# Designing a minibinder against bacterial arginine decarboxylase

The target is a bacterial arginine decarboxylase.

Target sequence: MNNNIEMVAIENLPGRIAANSVIPYPPGIPMLLSGENFGDENSPQVGYLRSLQSWDHHFPGFEHETEGTEIIDGVYHVMCVKA

Starting binder sequence: SKEERKERFLKQYRKIKEDPEISEQEKINIMIHALTFFVKFPDEELGEDIKKAIEKFPGKSEETKKKLKELVNKKLN

This is the structural model for those sequences.
């Protein structure tokens, strides 16, 4: 249901469940699927998404085009099921 | 130019790869994210590094890893 989802900043992803897929273009292969649990601070899913934000810091001018993320006030967000 | 953009990226990539202050897990994640650039600007060294990172990347199915590795191999040929 539409009011059961919310945008969540990447620092708050542990314990949350993805409400949409995260798909980098290229290559258009989903790296995270809707319904995946982000796990704890040390999970590969959390690490993957946090490194996407750090990528912009490491490679200015080579920013990603990744479906399923939004940048709000300089912070990457992912749509999650409401807690 | 495209060639200058590719060389600028690879120069920064190698700097990151050799940086001892960056953790092994973060380097793996960076190499996975570099796939987006690799598709546009293939490079043999980068491609081999990405394939190794795919093998080490936890939490992805063997099917997904296979698709990613096949993409890399296709671009290198």
């Amino acid at each position: 249901m539409n009011n059961n989802i919310e945008m969540v900043a990447i620092e708050n992803l542990p314990g949350r469940i993805a409400a949409n897929s995260v798909i980098p273009y290229p290559p258009g292969i989903p790296m995270l699927l809707s319904g995946e649990n982000f796990g704890d601070e040390n999970s590969p899913q959390v690490g993957y998404l946090r490194s996407l934000q750090s990528w912009d810091h490491h490679f200015p001018g080579f920013e990603h085009e990744t479906e399923g993320t939004e940048i709000i006030d300089g912070v990457y967000h992912v749509m999650c099921v409401k807690a | 130019s495209k060639e200058e953009r590719k060389e600028r990226f690879l120069k920064q990539y190698r700097k990151i790869k050799e940086d001892p202050e960056i953790s092994e897990q973060e380097k793996i994640n960076i190499m996975i994210h570099a796939l987006t650039f690799f598709v546009k600007f293939p490079d043999e060294e980068l491609g081999e590094d990405i394939k190794k990172a795919i093998e080490k990347f936890p939490g992805k199915s063997e099917e997904t890893k296979k698709k990613l590795k096949e993409l890399v191999n296709k671009k290198l040929n």

Every structure and outcome here reflects a computed prediction of the interface, not a laboratory measurement.

## 1. Mutant I16T, P58I, G59M

With I16T in helix 1 and the loop swaps P58I and G59M, predicted affinity falls far below that of the starting design, which remains the parent sequence. Binder residue 16 shifts from the target's His58 to Phe59, and Met59 replaces binder residue 58 against target Pro44. The binder's His33 and Thr36 also lose hydrogen bonds to the target backbone. Replacing a rigid proline and a flexible glycine may reshape the loop, though no swap is tested separately.

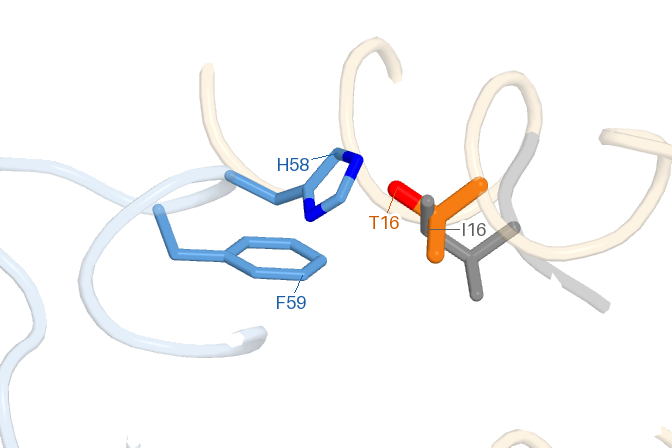
I16T beside target His58 and Phe59, with the old side chain in gray, the new one in orange and target residues in blue. Only one of the repeated predictions is pictured each time, with dashes for its possible hydrogen bonds; the description keeps to bonds found in a majority of the models.

## 2. Mutant F9L, H33M

Pairing F9L in helix 1 with H33M in helix 2 weakens the modelled interaction. Both new side chains keep their predecessors' neighbours, but the hydrogen bonds from position 33 to target Tyr48, Ser51 and His64 disappear. Methionine probably fills the space without replacing histidine's polar chemistry, although the smaller Leu9 may also contribute.

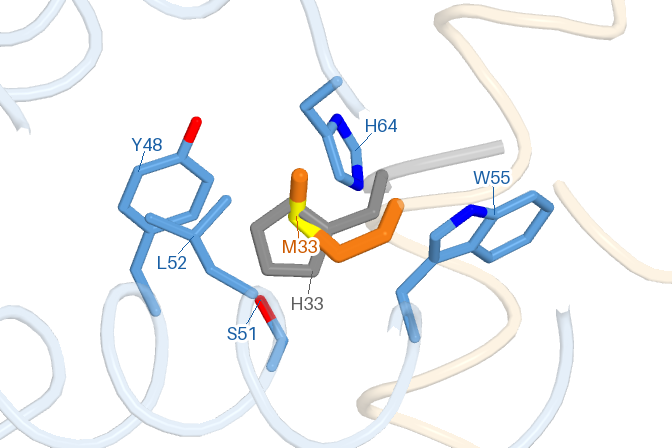
H33M among target Tyr48, Ser51, Leu52, Trp55 and His64.

## 3. Mutant F9W, N29D, A34L

The combination of F9W, N29D and A34L comes out far behind in the prediction. In binder helix 1, Trp9 loses touch with target Trp55, while Arg5 and Arg8 leave target Phe62. In helix 2, Asp29 lacks asparagine's hydrogen bond to the backbone of target Gly47, and Leu34 meets target Phe59 as well as Trp55. The added bulk may crowd these aromatic rings.

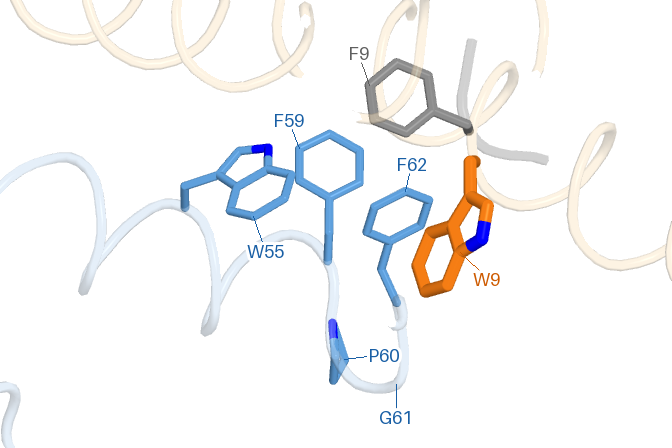
F9W with target Trp55, Phe59, Pro60, Gly61 and Phe62.

## 4. Mutant A34I

On its own, A34I is predicted to impair binding severely. Either side chain touches the target's Trp55, but the binder's Phe57 now loses target Tyr48, and its Lys60 loses a salt bridge to target Glu36. A branched side chain may be too large here, displacing other parts of the binder.

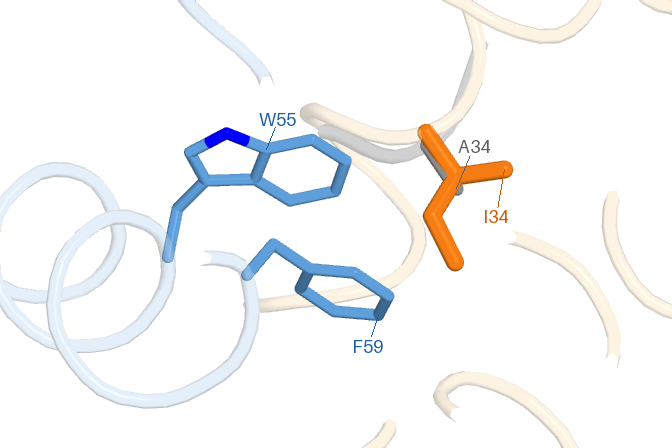
A34I next to target Trp55 and Phe59.

## 5. Mutant H33V, T36R

The helix 2 swaps H33V and T36R make the modelled interaction much weaker. Valine retains contact with target Ser51, Leu52 and Trp55 but none of histidine's hydrogen bonds. Arginine reaches target Pro24 and Thr66 while giving up threonine's bond to the Pro26 backbone. Its new contacts apparently cannot offset the losses.

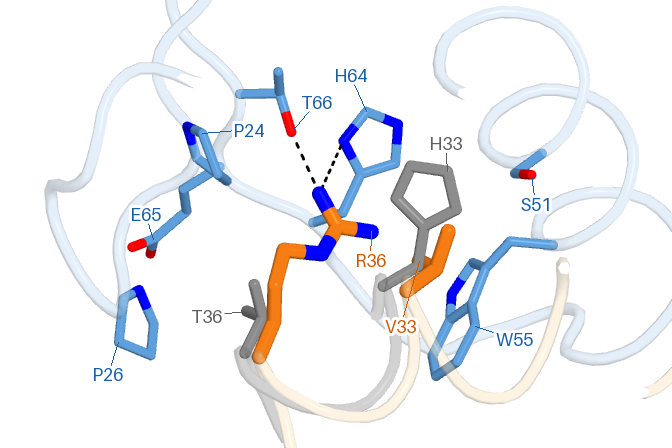
H33V and T36R near target Pro24, Pro26, Ser51, Trp55, His64 and Thr66.

## 6. Mutant R5E, F57Y

Predicted affinity is essentially unchanged by R5E in helix 1 and F57Y in a loop, so neither is retained. Glu5 still touches target Phe62 but lacks arginine's hydrogen bond to the Gly61 backbone. Tyr57 exchanges contact with target Tyr48 for a hydrogen bond to the Pro44 backbone. These changes may be minor, or they may cancel.

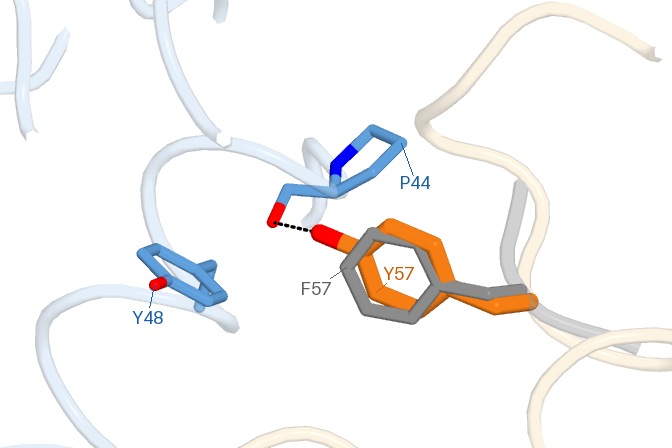
F57Y beside target Pro44 and Tyr48.

## 7. Mutant K60L

The loop swap K60L decreases predicted affinity. Lysine lies against target Met31, hydrogen-bonds to its backbone and forms a salt bridge with target Glu36. Leucine only grazes Met31, suggesting that this site favors a long, charged side chain over a purely hydrophobic one.

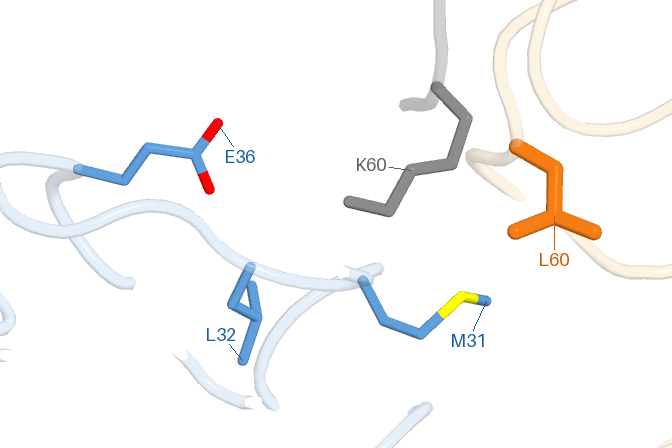
K60L with target Met31, Leu32 and Glu36.

## 8. Mutant A34S, E44K

Together, A34S and E44K come out ahead in the prediction, and this mutant becomes the parent sequence. Where alanine simply touches target Trp55, serine hydrogen-bonds to it while adding little bulk. Binder position 44, in helix 3, has no lasting target contact before or after. Ser34 is therefore the likelier contributor, though it is not isolated.

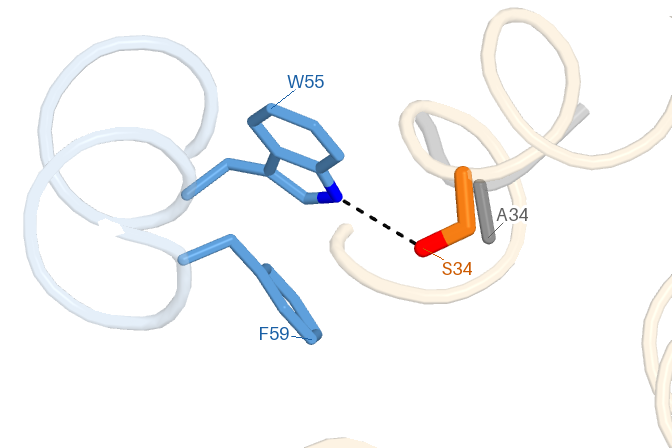
A34S beside target Trp55 and Phe59.

## 9. Mutant R5M, H33Y

Adding R5M and H33Y to the new parent sequence sharply decreases predicted affinity. Met5 loses the hydrogen bond to target Gly61. Tyr33 bonds to target His64 and Thr66 in place of histidine's partners Tyr48, Ser51 and Leu52. The longer ring may fit poorly against the target helix and turn toward the neighbouring loop.

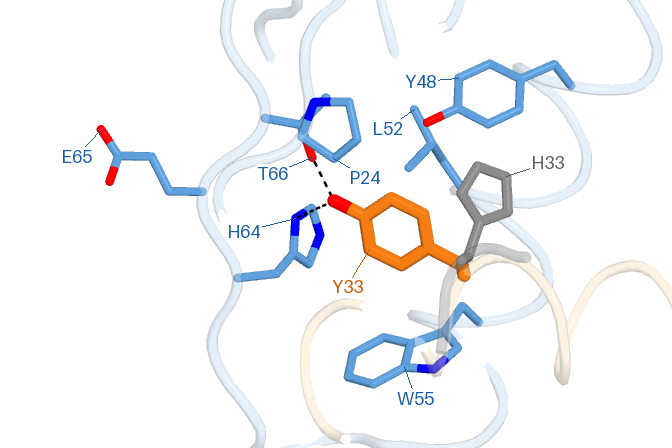
H33Y among target Pro24, Tyr48, Leu52, Trp55, His64 and Thr66.

## 10. Mutant E26Q, F57I, T64L

The modelled interaction gets weaker with E26Q, F57I and T64L. In helix 2, Gln26 lacks glutamate's hydrogen bond to target Ser54. Ile57 only brushes target Met31, whereas phenylalanine rests against both Met31 and Tyr48. Leu64, in helix 4, stays as marginal to target Ile29 and Pro30 as threonine, so the other swaps seem likelier causes.

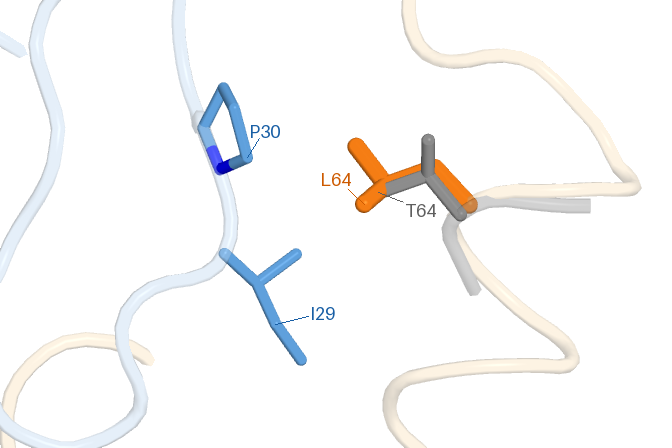
T64L near target Ile29 and Pro30.

## 11. Mutant N29T

The single swap N29T comes out behind in the prediction. Threonine still touches target Ser51 but loses the hydrogen bond to the Gly47 backbone, perhaps because it is too short. The binder's His33 also loses its bonds to the target backbone, and Ser34 its bond to target Trp55.

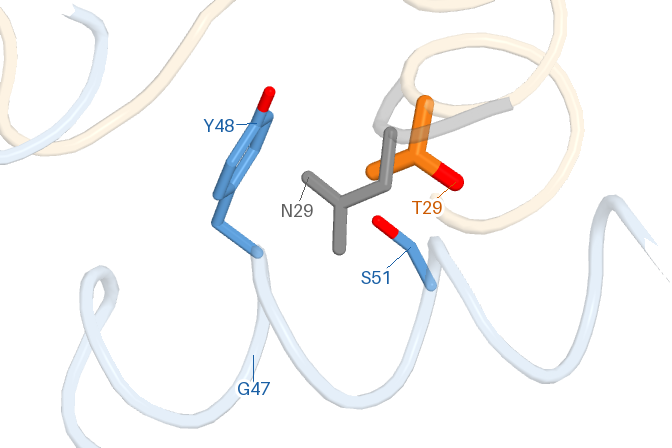
N29T beside target Gly47, Tyr48 and Ser51.

## 12. Mutant I30Y

In helix 2, I30Y is predicted to improve binding, and it joins the parent sequence. Isoleucine contacts target Trp55, His58 and Phe59. Tyrosine gives up Phe59 but extends to Ser51 and Ser54, hydrogen-bonding to His58 and, through its own backbone, to Trp55. A broad ring with a polar tip seems to suit this partly polar face of the target helix.

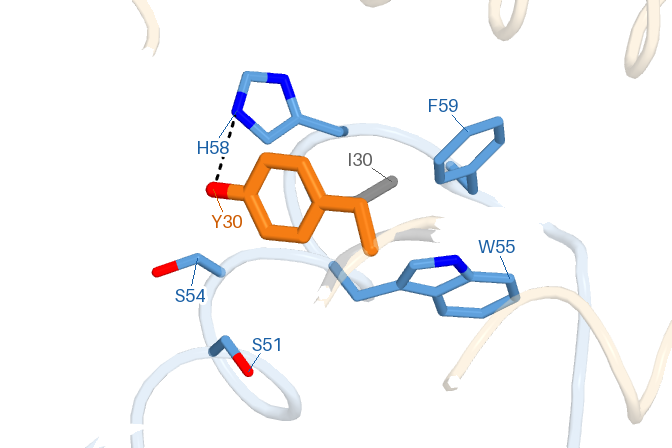
I30Y against target Ser51, Ser54, Trp55, His58 and Phe59.

## 13. Mutant T36M, K67F

Predicted affinity decreases when T36M is combined with K67F in helix 4. Met36 adds target Pro24 and Trp55 to threonine's contacts, and Phe67 settles against target Ile29, which lysine hardly reaches. However, the binder's Tyr30 loses its backbone bond to Trp55. Methionine may crowd the site, since extra contact need not mean a better fit.

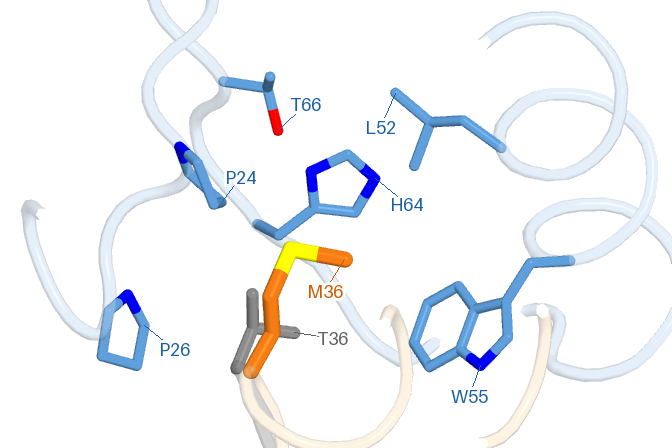
T36M among target Pro24, Pro26, Leu52, Trp55, His64 and Thr66.

## 14. Mutant R5E, Q12E, N29Y

With R5E, Q12E and N29Y, the modelled interaction gets stronger, and all three enter the parent sequence. Tyr29 lies along target Gly47, Tyr48 and Ser51, bonding to the backbone of Pro44 instead of Gly47. Glu12 bonds to the side chain of target His58 instead of its backbone, and Glu5 loses the bond to target Gly61. Tyrosine's wider reach is a plausible explanation, but the swaps are not separated.

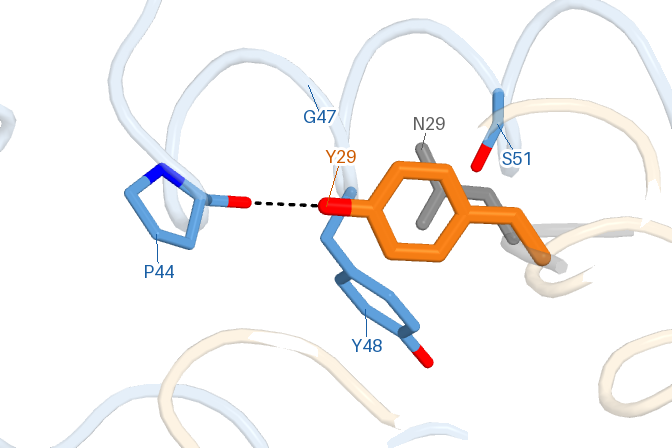
N29Y with target Pro44, Gly47, Tyr48 and Ser51.

## 15. Mutant L68F

The helix 4 swap L68F is predicted to impair binding. Both side chains touch target Pro27, Ile29 and Met31, so local contacts do not explain the result. In binder helix 1, Phe9 loses target Phe62, and Tyr13 loses target Trp55 and Phe59, hinting that the larger ring tilts the binder.

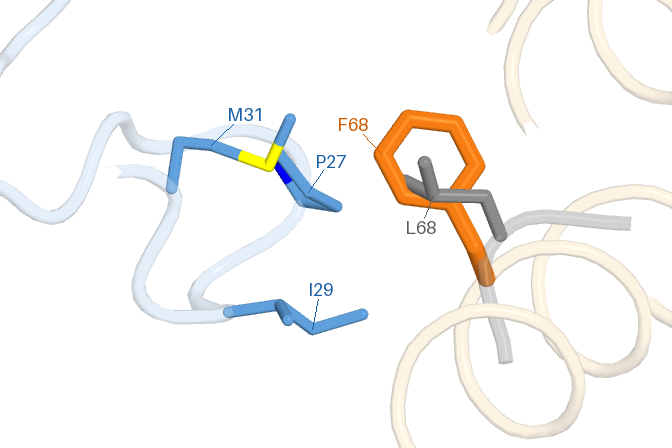
L68F against target Pro27, Ile29 and Met31.

## 16. Mutant I32L

The swap I32L, in helix 2, greatly decreases predicted affinity. Ile32 has no persistent target contact in the parent sequence, and leucine merely skims target Met31 and Tyr48. Elsewhere, the binder's Tyr13 loses its aromatic partners and Lys40 its bond to target Gly61. The effect may be indirect, with isoleucine's shape supporting the binder's own fold.

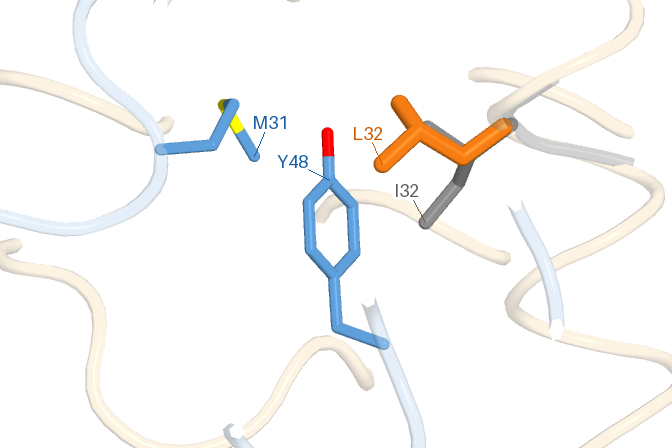
I32L near target Met31 and Tyr48.

## 17. Mutant E12G

In the prediction, E12G comes out about level with the parent sequence, which is kept. Glycine gives up glutamate's hydrogen bond to target His58 and scarcely reaches Phe59. These helix 1 contacts thus appear dispensable.

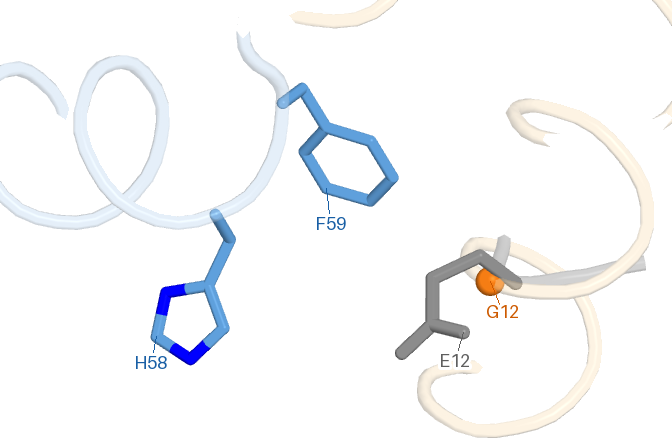
E12G beside target His58 and Phe59.

## 18. Mutant L68F, N77S

Combining L68F with N77S weakens the modelled interaction. The binder's C-terminal residue 77 makes no stable target contact in either form. Phe68 keeps leucine's neighbours, while binder Tyr13 again leaves target Trp55 and Phe59, consistent with the effect of L68F alone.

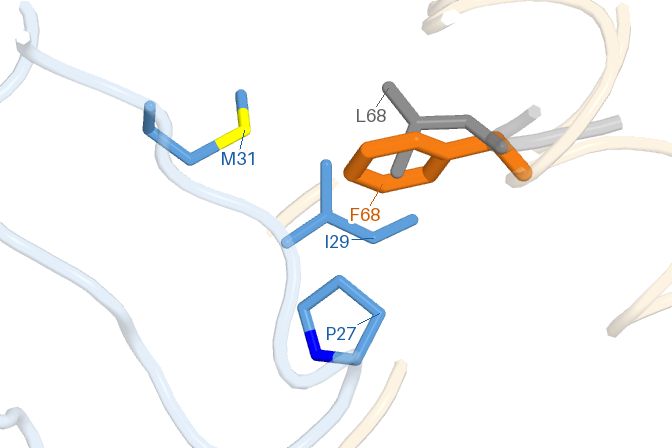
L68F with target Pro27, Ile29 and Met31.

## 19. Mutant E12G, I32L

The pair E12G and I32L comes out far behind in the prediction. Leu32 now rests on target Tyr48, but Gly12 loses target His58, and binder Tyr29 loses its bond to target Pro44. Given the two single mutants, I32L is the probable cause.

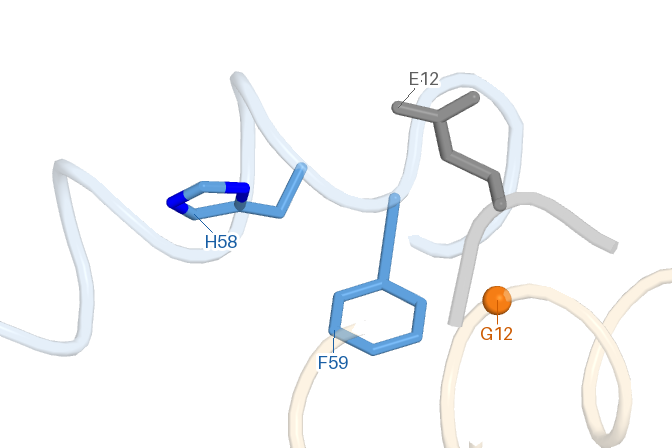
E12G near target His58 and Phe59.

## The resulting design

Mutant 14 is the best design overall. It carries R5E, Q12E, N29Y, I30Y, A34S and E44K, and comes out far ahead of the starting design, with a confidently predicted interface.

Final binder sequence: SKEEEKERFLKEYRKIKEDPEISEQEKIYYMIHSLTFFVKFPDKELGEDIKKAIEKFPGKSEETKKKLKELVNKKLN

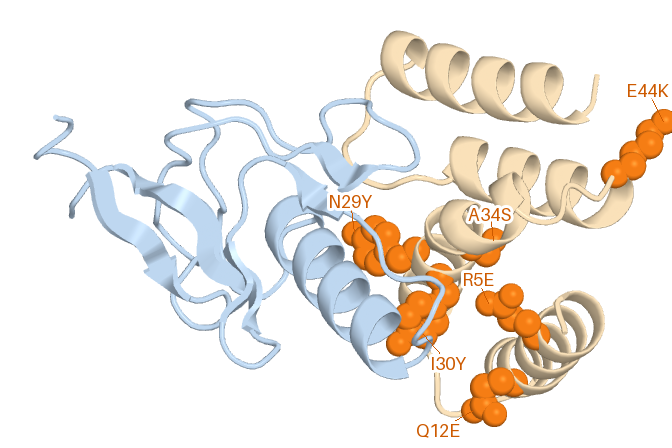
The final complex, with the target in pale blue, the binder in pale orange and side chains that differ from the start as orange spheres.

## What the target wants from a binder

The predictions favor an interface centred on binder helix 2, with rings that can also form hydrogen bonds. His33 sits among target Tyr48, Ser51, Leu52, Trp55 and His64, and every mutant replacing it falls behind, although each carries another swap. Tyrosine is favored at binder position 30, against target Ser54 and Trp55, and probably at 29, where it reaches target Pro44. Position 34 appears to need a small residue such as serine or alanine, though serine's hydrogen bond is absent from the final model. Compact threonine seems preferable to longer side chains at 36.

Around this centre, the binder's aromatic Phe9, Tyr13, Phe37 and Phe41 cover the target patch formed by Trp55, Phe59 and Phe62. The predictions also favor keeping binder Lys60, bonded to the backbone of target Met31, and Leu68, against target Pro27, Ile29 and Met31. Position 12 tolerates losing its side chain.

The swaps to avoid, according to the predictions, are those that add hydrophobic bulk at binder positions 34 or 68, put threonine at 29, or put leucine at 60. Ile32 is also best retained: despite its lack of lasting target contact, even its isomer leucine greatly lowers predicted affinity.